# Substitutions in a helical minibinder against a DUF7344 protein

An arginine stands at one end of this site, its positive charge beside a run of helical valines and isoleucine that leads toward a glutamate-bearing tail. The target is a DUF7344 domain-containing protein from Halobacteria, and the binder is a 74-residue minibinder that meets it with two helices.

Target sequence: MADDRFYRALASSHRRRLLYYLLDHEETTVEELASVLSGWEATTAGTMYETEDRSALRLRLLHSHLPQLAETGLITYDSNAGTVRLEPLHPRVTHVIQQSVEAERPEGLG

Starting binder: SMAERIDAIIERQIARATKVLGVIDESIAGVLAEIKEKGGATPDLENQHATLLAFKPVWQVIRKELREELARRQ

Computed backbone of the complex, before any changes:
């Protein structure tokens, strides 16, 4: 059902980060997203951390992340052009996403 | 100490998650009020509602995991 698809798509931190990036950049390319998410993984504080290279992340974007987000209707992915676009959202929904961005903004360990 | 600094960061993250959950609840209430005012849900209101309902359990899990992390440190 629609709720299950939305929940599953938004449960991944990678897919949430992708959505947050699109809020600021309306439309982008799969190549740019691979670079952005790769950089995010490299800078994330926490436990043991393995950085996935850009090529591997690009494949995961194409085969997993983008299809799951597109199924929700939150984004449009044009596989021929290699472009990803945020769909127009009602201000109520955008407001929640903006608050989510602020809540997941990285903090240094000092 | 570094341990106290890490705990403070986690507590701040819990507070941020709680704020997001509050905003989600207010937004859902707004959708429901508009549905009542209009005498029914439009497709746009249904989409807003479904999207907001999906964000809620995501943030509930985020907050739960942060609380568990803090508890493990104490």
């Amino acid at each position: 059902m629609a709720d299950d698809r939305f929940y599953r798509a938004l449960a991944s931190s990678h897919r949430r980060r992708l959505l947050y990036y699109l809020l600021d950049h309306e439309e982008t390319t799969v190549e740019e997203l691979a670079s952005v998410l790769s950089g995010w993984e490299a800078t994330t504080a926490g436990t043991m951390y393995e950085t996935e290279d850009r090529s591997a992340l690009r494949l995961r974007l194409l085969h997993s992340h983008l299809p799951q987000l597109a199924e929700t209707g939150l984004i449009t992915y044009d596989s021929n052009a290699g472009t990803v676009r945020l769909e127009p959202l009602h201000p109520r929904v955008t407001h929640v996403i903006q608050q989510s961005v602020e809540a997941e903004r990285p903090e240094g360990l000092g | 100490s570094m341990a106290e600094r890490i705990d403070a960061i986690i507590e701040r993250q819990i507070a941020r998650a709680t704020k997001v959950l509050g905003v989600i609840d207010e937004s859902i209430a707004g959708v429901l009020a508009e549905i009542k005012e209009k005498g029914g849900a439009t497709p746009d209101l249904e989409n807003q509602h479904a999207t907001l309902l999906a964000f809620k359990p995501v943030w509930q899990v985020i907050r739960k995991e942060l609380r568990e992390e803090l508890a493990r440190r104490q």

All structures and binding effects described here are computed, not measured. Each mutant is compared with the incumbent, the best design so far. Substituted residues always belong to the binder, and the partners they touch belong to the target.

## 1. Ser27 to Val, Asn47 to Thr

Ser27, on helix 1, rests against the target's Arg92, while Asn47, on helix 2, has no steady partner. The mutant is predicted to leave binding about the same. Val27 adds contact with Val96, to no evident benefit, and Thr47 also lacks a partner. The starting design remains the incumbent.

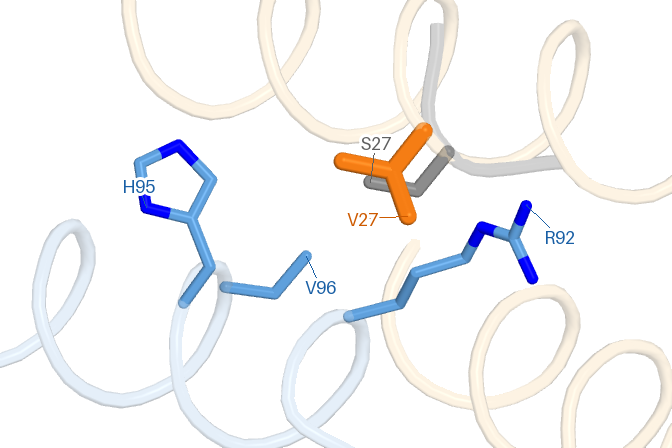
Ser27 to Val near Arg92, His95 and Val96, with the old side chain gray, the new one orange and target residues blue. These views use one predicted model apiece and draw its polar contacts as dashes; only those that persist from model to model count as bonds in the text.

## 2. Leu52 to Asp, Trp59 to Met

On helix 2, Leu52 covers the target's Val96, and Trp59 lies against Ser100, Ala103 and Glu104, hydrogen-bonding to the serine. Affinity is expected to be sharply reduced, and no reliable complex emerges. Burying a carboxylate against valine is a plausible cause, though Met59 may contribute.

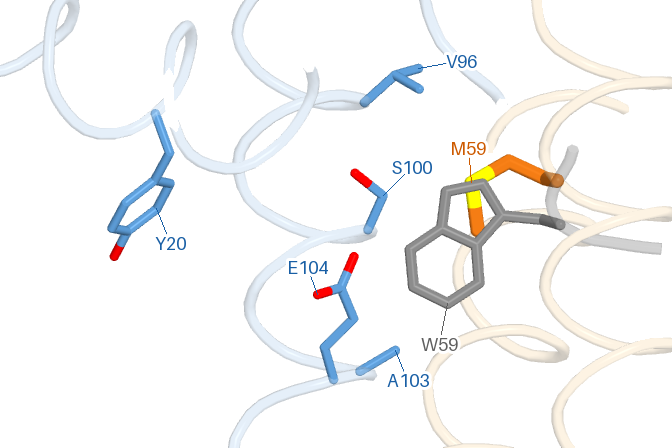
Trp59 to Met, with target Ser100, Ala103 and Glu104.

## 3. Arg12 to Tyr, Ile24 to Phe

On helix 1, Arg12 forms a salt bridge with the target's Glu107, and Ile24 touches Val96. The pair is predicted to diminish binding greatly. The binder's placement becomes uncertain; either the missing charge or a ring crowding Val96 could be responsible.

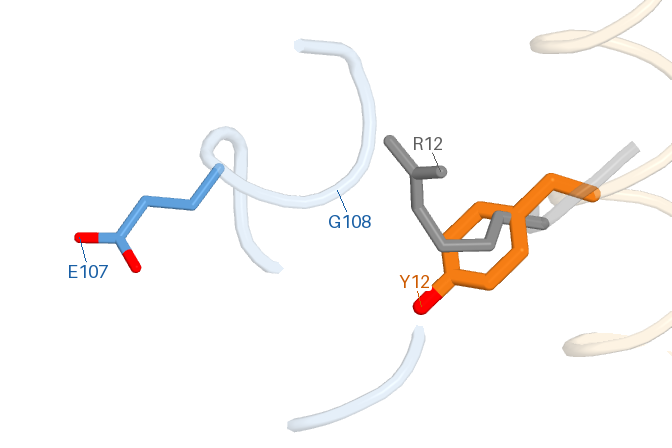
Arg12 to Tyr, with target Glu107 and Gly108.

## 4. Gln13 to Arg, Val20 to Leu

Gln13 has no steady partner, and Val20, further along helix 1, meets the target's Gln99. These substitutions are predicted to boost binding. Leu20 extends to Ser100 and Ala103, Arg13 reaches Gly46, and the binder's Leu66 and Glu69 settle against the target's Thr44. Broader coverage probably outweighs the hydrogen bonds lost by binder Gln48 and Trp59, though credit cannot be divided between the substitutions. This mutant becomes the incumbent.

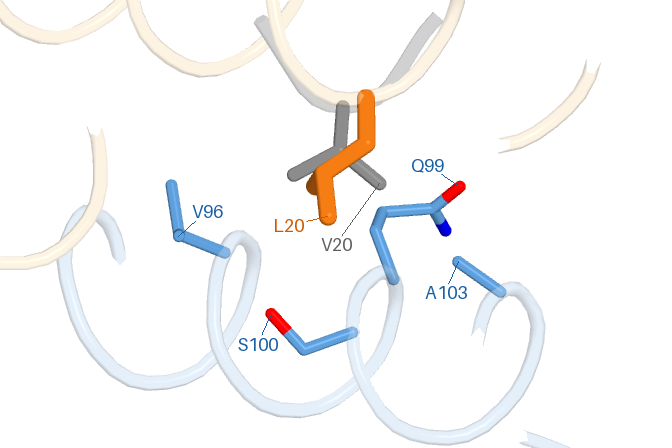
Val20 to Leu, with target Gln99, Ser100 and Ala103.

## 5. Ser27 to Glu, Trp59 to Phe

Ser27 adjoins the target's Arg92, and Trp59 spans Ser100, Ala103 and Glu104. Little change in affinity is expected, so the incumbent stays. Glu27 touches Arg92 and Val96 and hydrogen-bonds to His95, while the smaller Phe59 gives up Ala103. These differences may cancel or simply matter little.

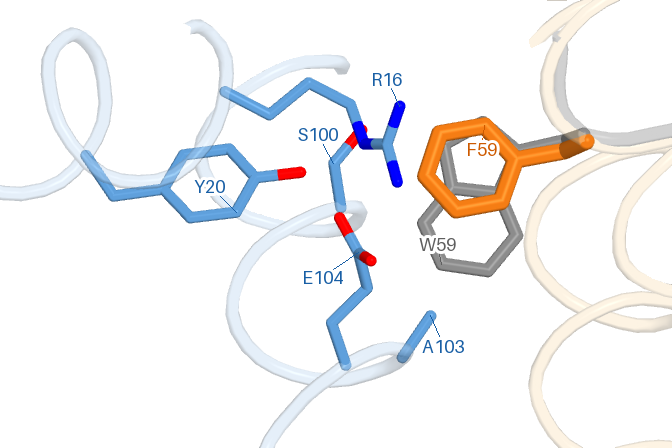
Trp59 to Phe, with target Ser100, Ala103 and Glu104.

## 6. Arg16 to Tyr, Glu65 to Lys

The binder's Arg16 lies along the target's Ala103 and pairs with Glu107; Glu65 only brushes Thr44. This mutant is expected to reduce affinity. Tyr16 keeps Ala103 but loses the salt bridge, and Lys65 finds no partner. The lost charge pair seems the likelier cause.

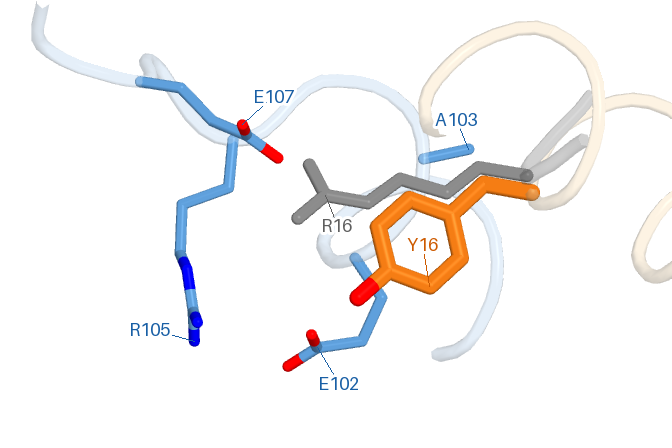
Arg16 to Tyr, with target Ala103 and Glu107.

## 7. Leu20 to Phe, Ile24 to Leu

Leu20 covers the target's Gln99, Ser100 and Ala103, and Ile24 sits on Val96. Predicted binding holds steady, as does the incumbent. Phe20 keeps those partners and adds Val96, which Leu24 also touches. Leucine at 20 may already fill the useful space.

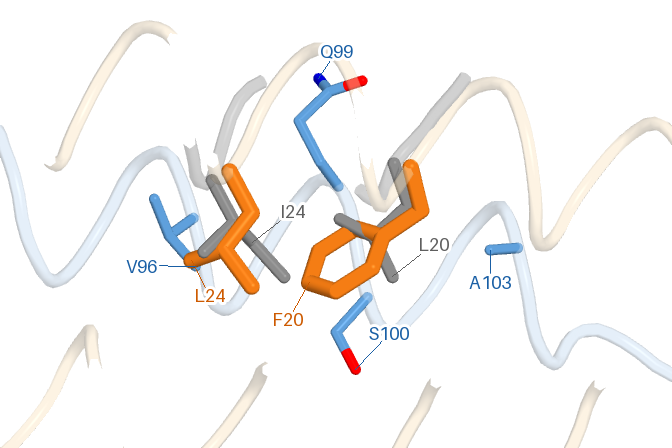
Leu20 to Phe and Ile24 to Leu, with target Val96, Gln99, Ser100 and Ala103.

## 8. Glu34 to Gln, Trp59 to Leu

Glu34, on helix 1, makes a salt bridge with the target's Arg92, while Trp59 covers Ser100, Ala103 and Glu104. Together the substitutions are predicted to diminish binding severely. Neutral Gln34 scarcely meets Arg92, and Leu59 only grazes Ser100 and Ala103. The broken salt bridge is a reasonable suspect, although both positions lose contact.

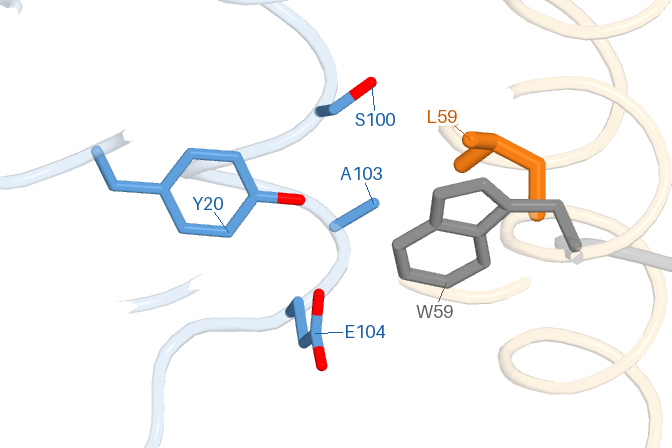
Trp59 to Leu, with target Ser100, Ala103 and Glu104.

## 9. Leu52 to Pro, Ala54 to Gln

In the incumbent, Leu52 touches the target's Arg92 and Val96, and Ala54 faces Phe6. Reduced affinity is expected. Gln54 still meets Phe6, but Pro52 hardly reaches Val96. Proline lacks the backbone NH that a helix uses, so it may distort helix 2 as well as remove packing.

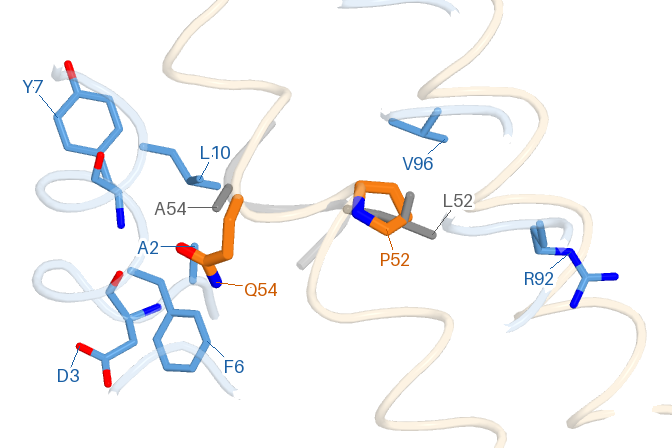
Leu52 to Pro and Ala54 to Gln, with target Phe6, Arg92 and Val96.

## 10. Ser27 to Met, Leu52 to Trp

Ser27 and Leu52 both adjoin the target's Arg92, and the leucine also covers Val96. The mutant is predicted to diminish binding drastically, with no dependable binding arrangement. Since position 27 has accepted valine and glutamate, an oversized Trp52 is the more likely problem.

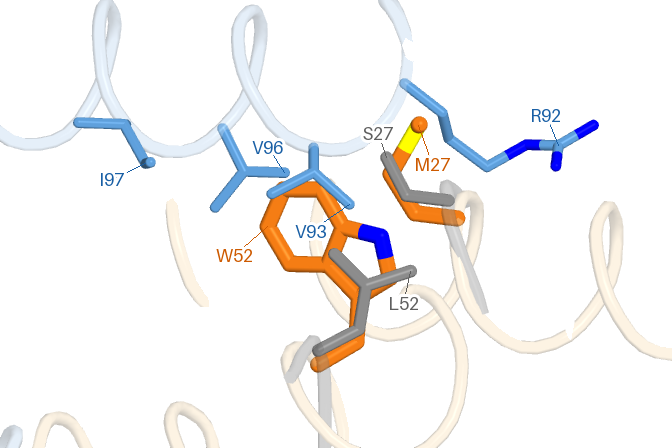
Ser27 to Met and Leu52 to Trp, laid onto the earlier design's pose, with target Arg92 and Val96.

## 11. Leu53 to His, Trp59 to Phe

Leu53 skims the target's Met1 and Ala2, and Trp59 rests on Ser100, Ala103 and Glu104. Affinity is expected to stay much as it is, and neither substitution is kept. His53 has no steady partner, and Phe59 again retains Ser100 and Glu104. The second ring of tryptophan appears dispensable.

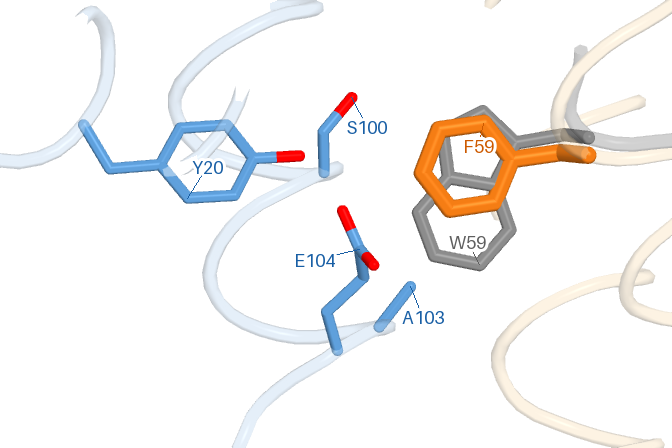
Trp59 to Phe, with target Tyr20, Ser100, Ala103 and Glu104.

## 12. Ile9 to Gln, Ala54 to Arg

Ile9, early in helix 1, lies against the target's Glu107 and Leu109; Ala54 meets Phe6. No real shift in binding is predicted, and the incumbent stands. Gln9 keeps only a faint touch on Glu107, while Arg54 still contacts Phe6. Both positions probably sit at a forgiving rim.

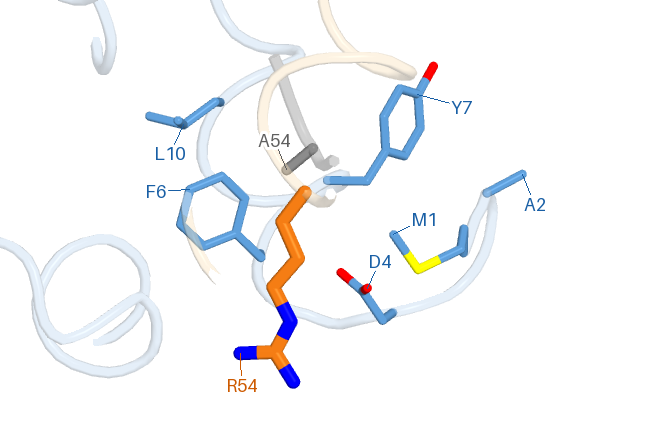
Ala54 to Arg, with target Phe6, Tyr7 and Leu10.

## 13. Arg12 to Leu, Leu20 to Ile

Arg12 pairs with the target's Glu107, and Leu20 spans Gln99, Ser100 and Ala103. The changes are expected to reduce affinity. Leu12 touches Glu107 without complementing its charge, Ile20 loses Ala103, and the binder's Arg16 now sits near the like-charged target Arg105. Poorer electrostatics and shorter reach may both contribute.

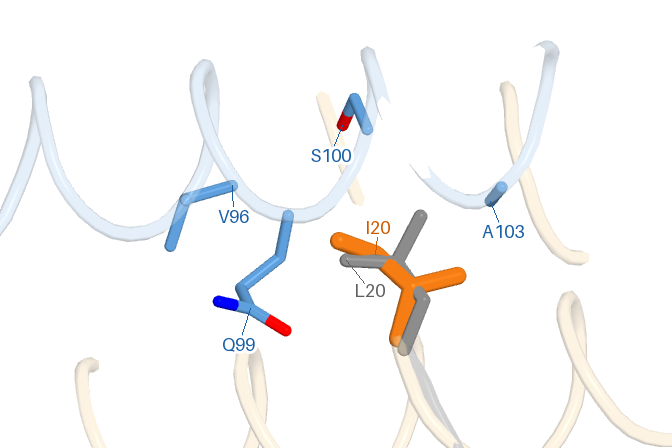
Leu20 to Ile, with target Gln99, Ser100 and Ala103.

## 14. Glu34 to Asp, Phe55 to Met

Glu34 bridges to the target's Arg92, and Phe55, on helix 2, nestles among Leu10, Val96 and Ile97. Binding is predicted to be essentially unchanged, so the incumbent continues. Asp34 preserves the salt bridge, and Met55 holds Val96 and Ile97 but not Leu10. Conserving charge at one position and hydrophobicity at the other seems sufficient.

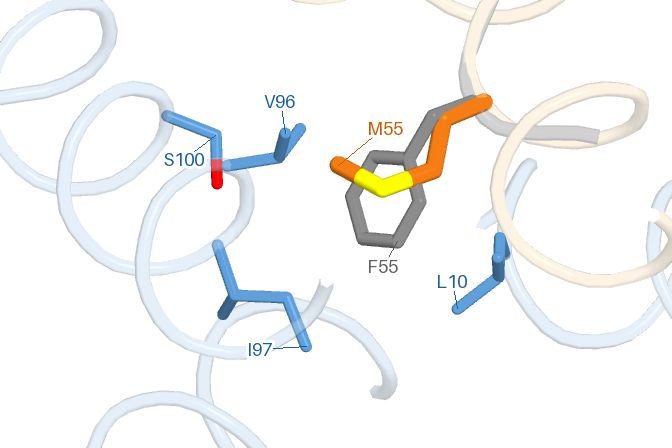
Phe55 to Met, with target Leu10, Val96 and Ile97.

## 15. Arg13 to Met, Glu34 to Thr

Arg13 touches the target's Gly46, and Glu34 pairs with Arg92. This combination is expected to reduce affinity steeply, and no trustworthy complex forms. Threonine, like glutamine, removes the negative charge that aspartate preserves, which points to position 34 without clearing Met13.

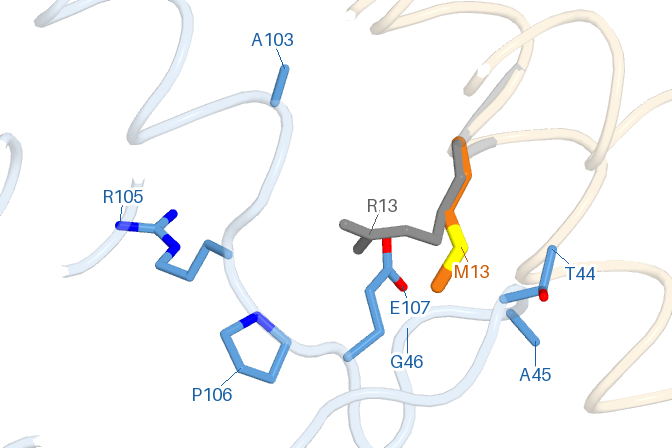
Arg13 to Met, laid onto the earlier design's pose, with target Thr44, Ala45 and Gly46.

## 16. Val58 to Leu, Ile62 to Val

On helix 2, Val58 fits against the target's Tyr7, Leu10 and Arg16, and Ile62 just reaches that same arginine. The mutant is predicted to diminish binding substantially. Leu58 retains only the arginine, Val62 loses touch, and the binder's contacts with target Thr44 disappear. The longer leucine may push the helix out of position.

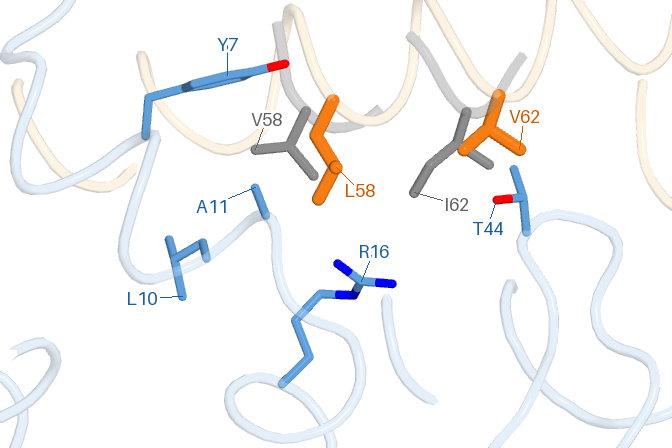
Val58 to Leu and Ile62 to Val, with target Tyr7, Leu10 and Arg16.

## 17. Ile9 to Leu, Trp59 to Asn

Ile9 contacts the target's Glu107 and Leu109, and Trp59 covers Ser100, Ala103 and Glu104. Expected affinity is about level, leaving the incumbent in place. Leu9 keeps Glu107, but Asn59 has no steady partner. Packing at 59 thus seems optional, which shifts suspicion in mutants 2 and 8 toward Asp52 and Gln34.

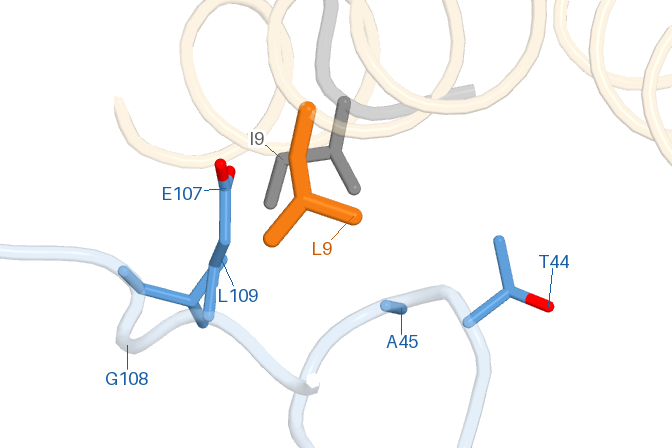
Ile9 to Leu, with target Glu107 and Leu109.

## 18. Ile24 to Tyr, Val31 to Gln

Ile24 sits on the target's Val96, and Val31, also on helix 1, leans on Arg92. The pair is predicted to diminish binding heavily. Both new residues keep these partners, but the binder's Gln48 loses its hydrogen bond to Arg92 and meets target Leu89 and the His90 backbone. The contacts do not fully explain the drop, though a ring at 24 also features in mutant 3.

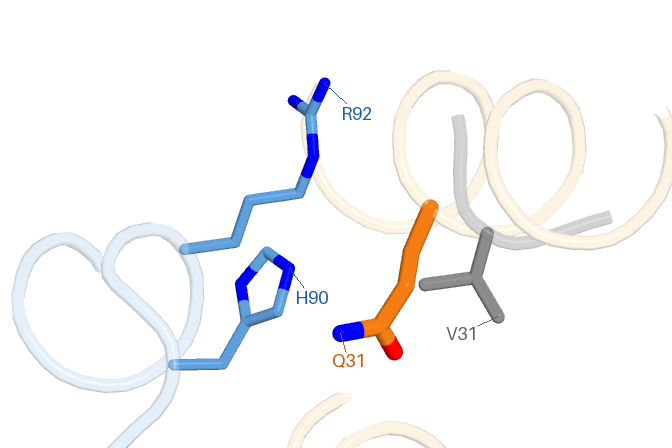
Val31 to Gln, with target His90 and Arg92.

## 19. Pro57 to Gly, Trp59 to Phe

Pro57, within helix 2, presses on the target's Tyr7, and Trp59 lies across Ser100, Ala103 and Glu104. These substitutions are expected to enhance affinity. Gly57 only grazes Tyr7, Phe59 keeps Ser100 and Glu104, and the binder's Phe55 gains target Ser100. Phe59 makes little difference in mutants 5 and 11, so removing proline may let the helix seat better, although Gly57 is never tested alone. This mutant becomes the incumbent.

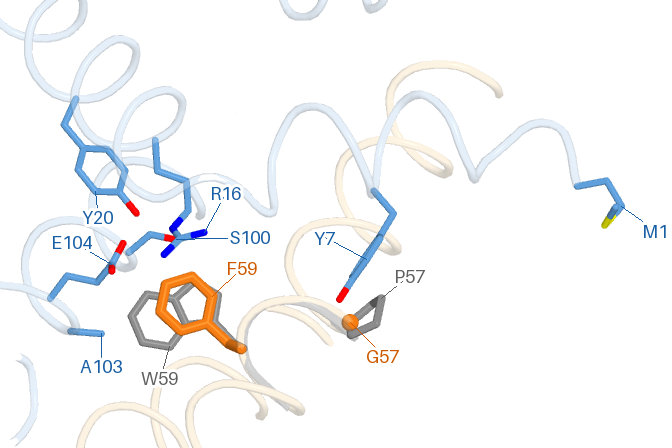
Pro57 to Gly and Trp59 to Phe, with target Tyr7, Ser100 and Glu104.

## The resulting design

The best design is mutant 19, carrying Gln13 to Arg, Val20 to Leu, Pro57 to Gly and Trp59 to Phe. It is predicted to bind far better than the starting design, with a confidently modelled interface.

Final binder: SMAERIDAIIERRIARATKLLGVIDESIAGVLAEIKEKGGATPDLENQHATLLAFKGVFQVIRKELREELARRQ

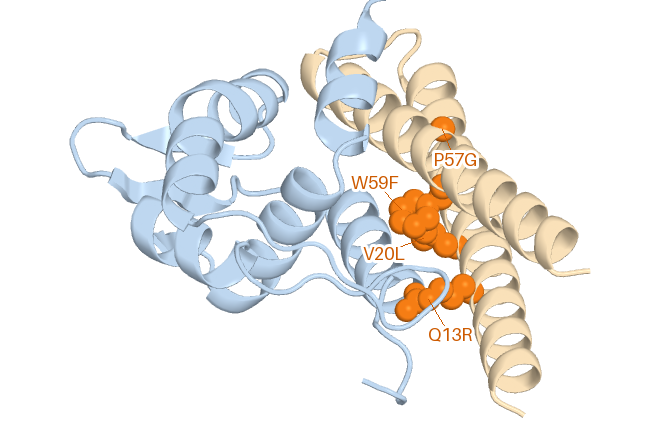
The whole final complex, with the target pale blue, the binder pale orange and side chains that differ from the start as orange spheres.

## What the target wants

Because substitutions come in pairs, preferences at single positions are inferences. The predictions favor complementary charges at both ends of the site: an acid at binder position 34 for the target's Arg92, and arginines at 12 and 16 for its Glu107. The binder's Gln48 also hydrogen-bonds to Arg92, and in the final model its Arg13 bonds to the backbone of target Thr44.

Between the charges, the models favor well-fitted hydrophobic side chains. Leucine or phenylalanine at 20 reaches the target's Ala103, isoleucine or leucine at 24 and leucine at 52 cover Val96, phenylalanine or methionine at 55 meets Ile97, and valine at 58 fits against Tyr7 and Leu10. Binder positions 9, 27, 54 and 59 accept varied chemistry, and glycine at 57 with phenylalanine at 59 is preferred over the original pair.

The predictions argue against neutralizing positions 12, 16 or 34, placing a ring at 24, putting aspartate, proline or tryptophan at 52, and enlarging 58 while trimming 62.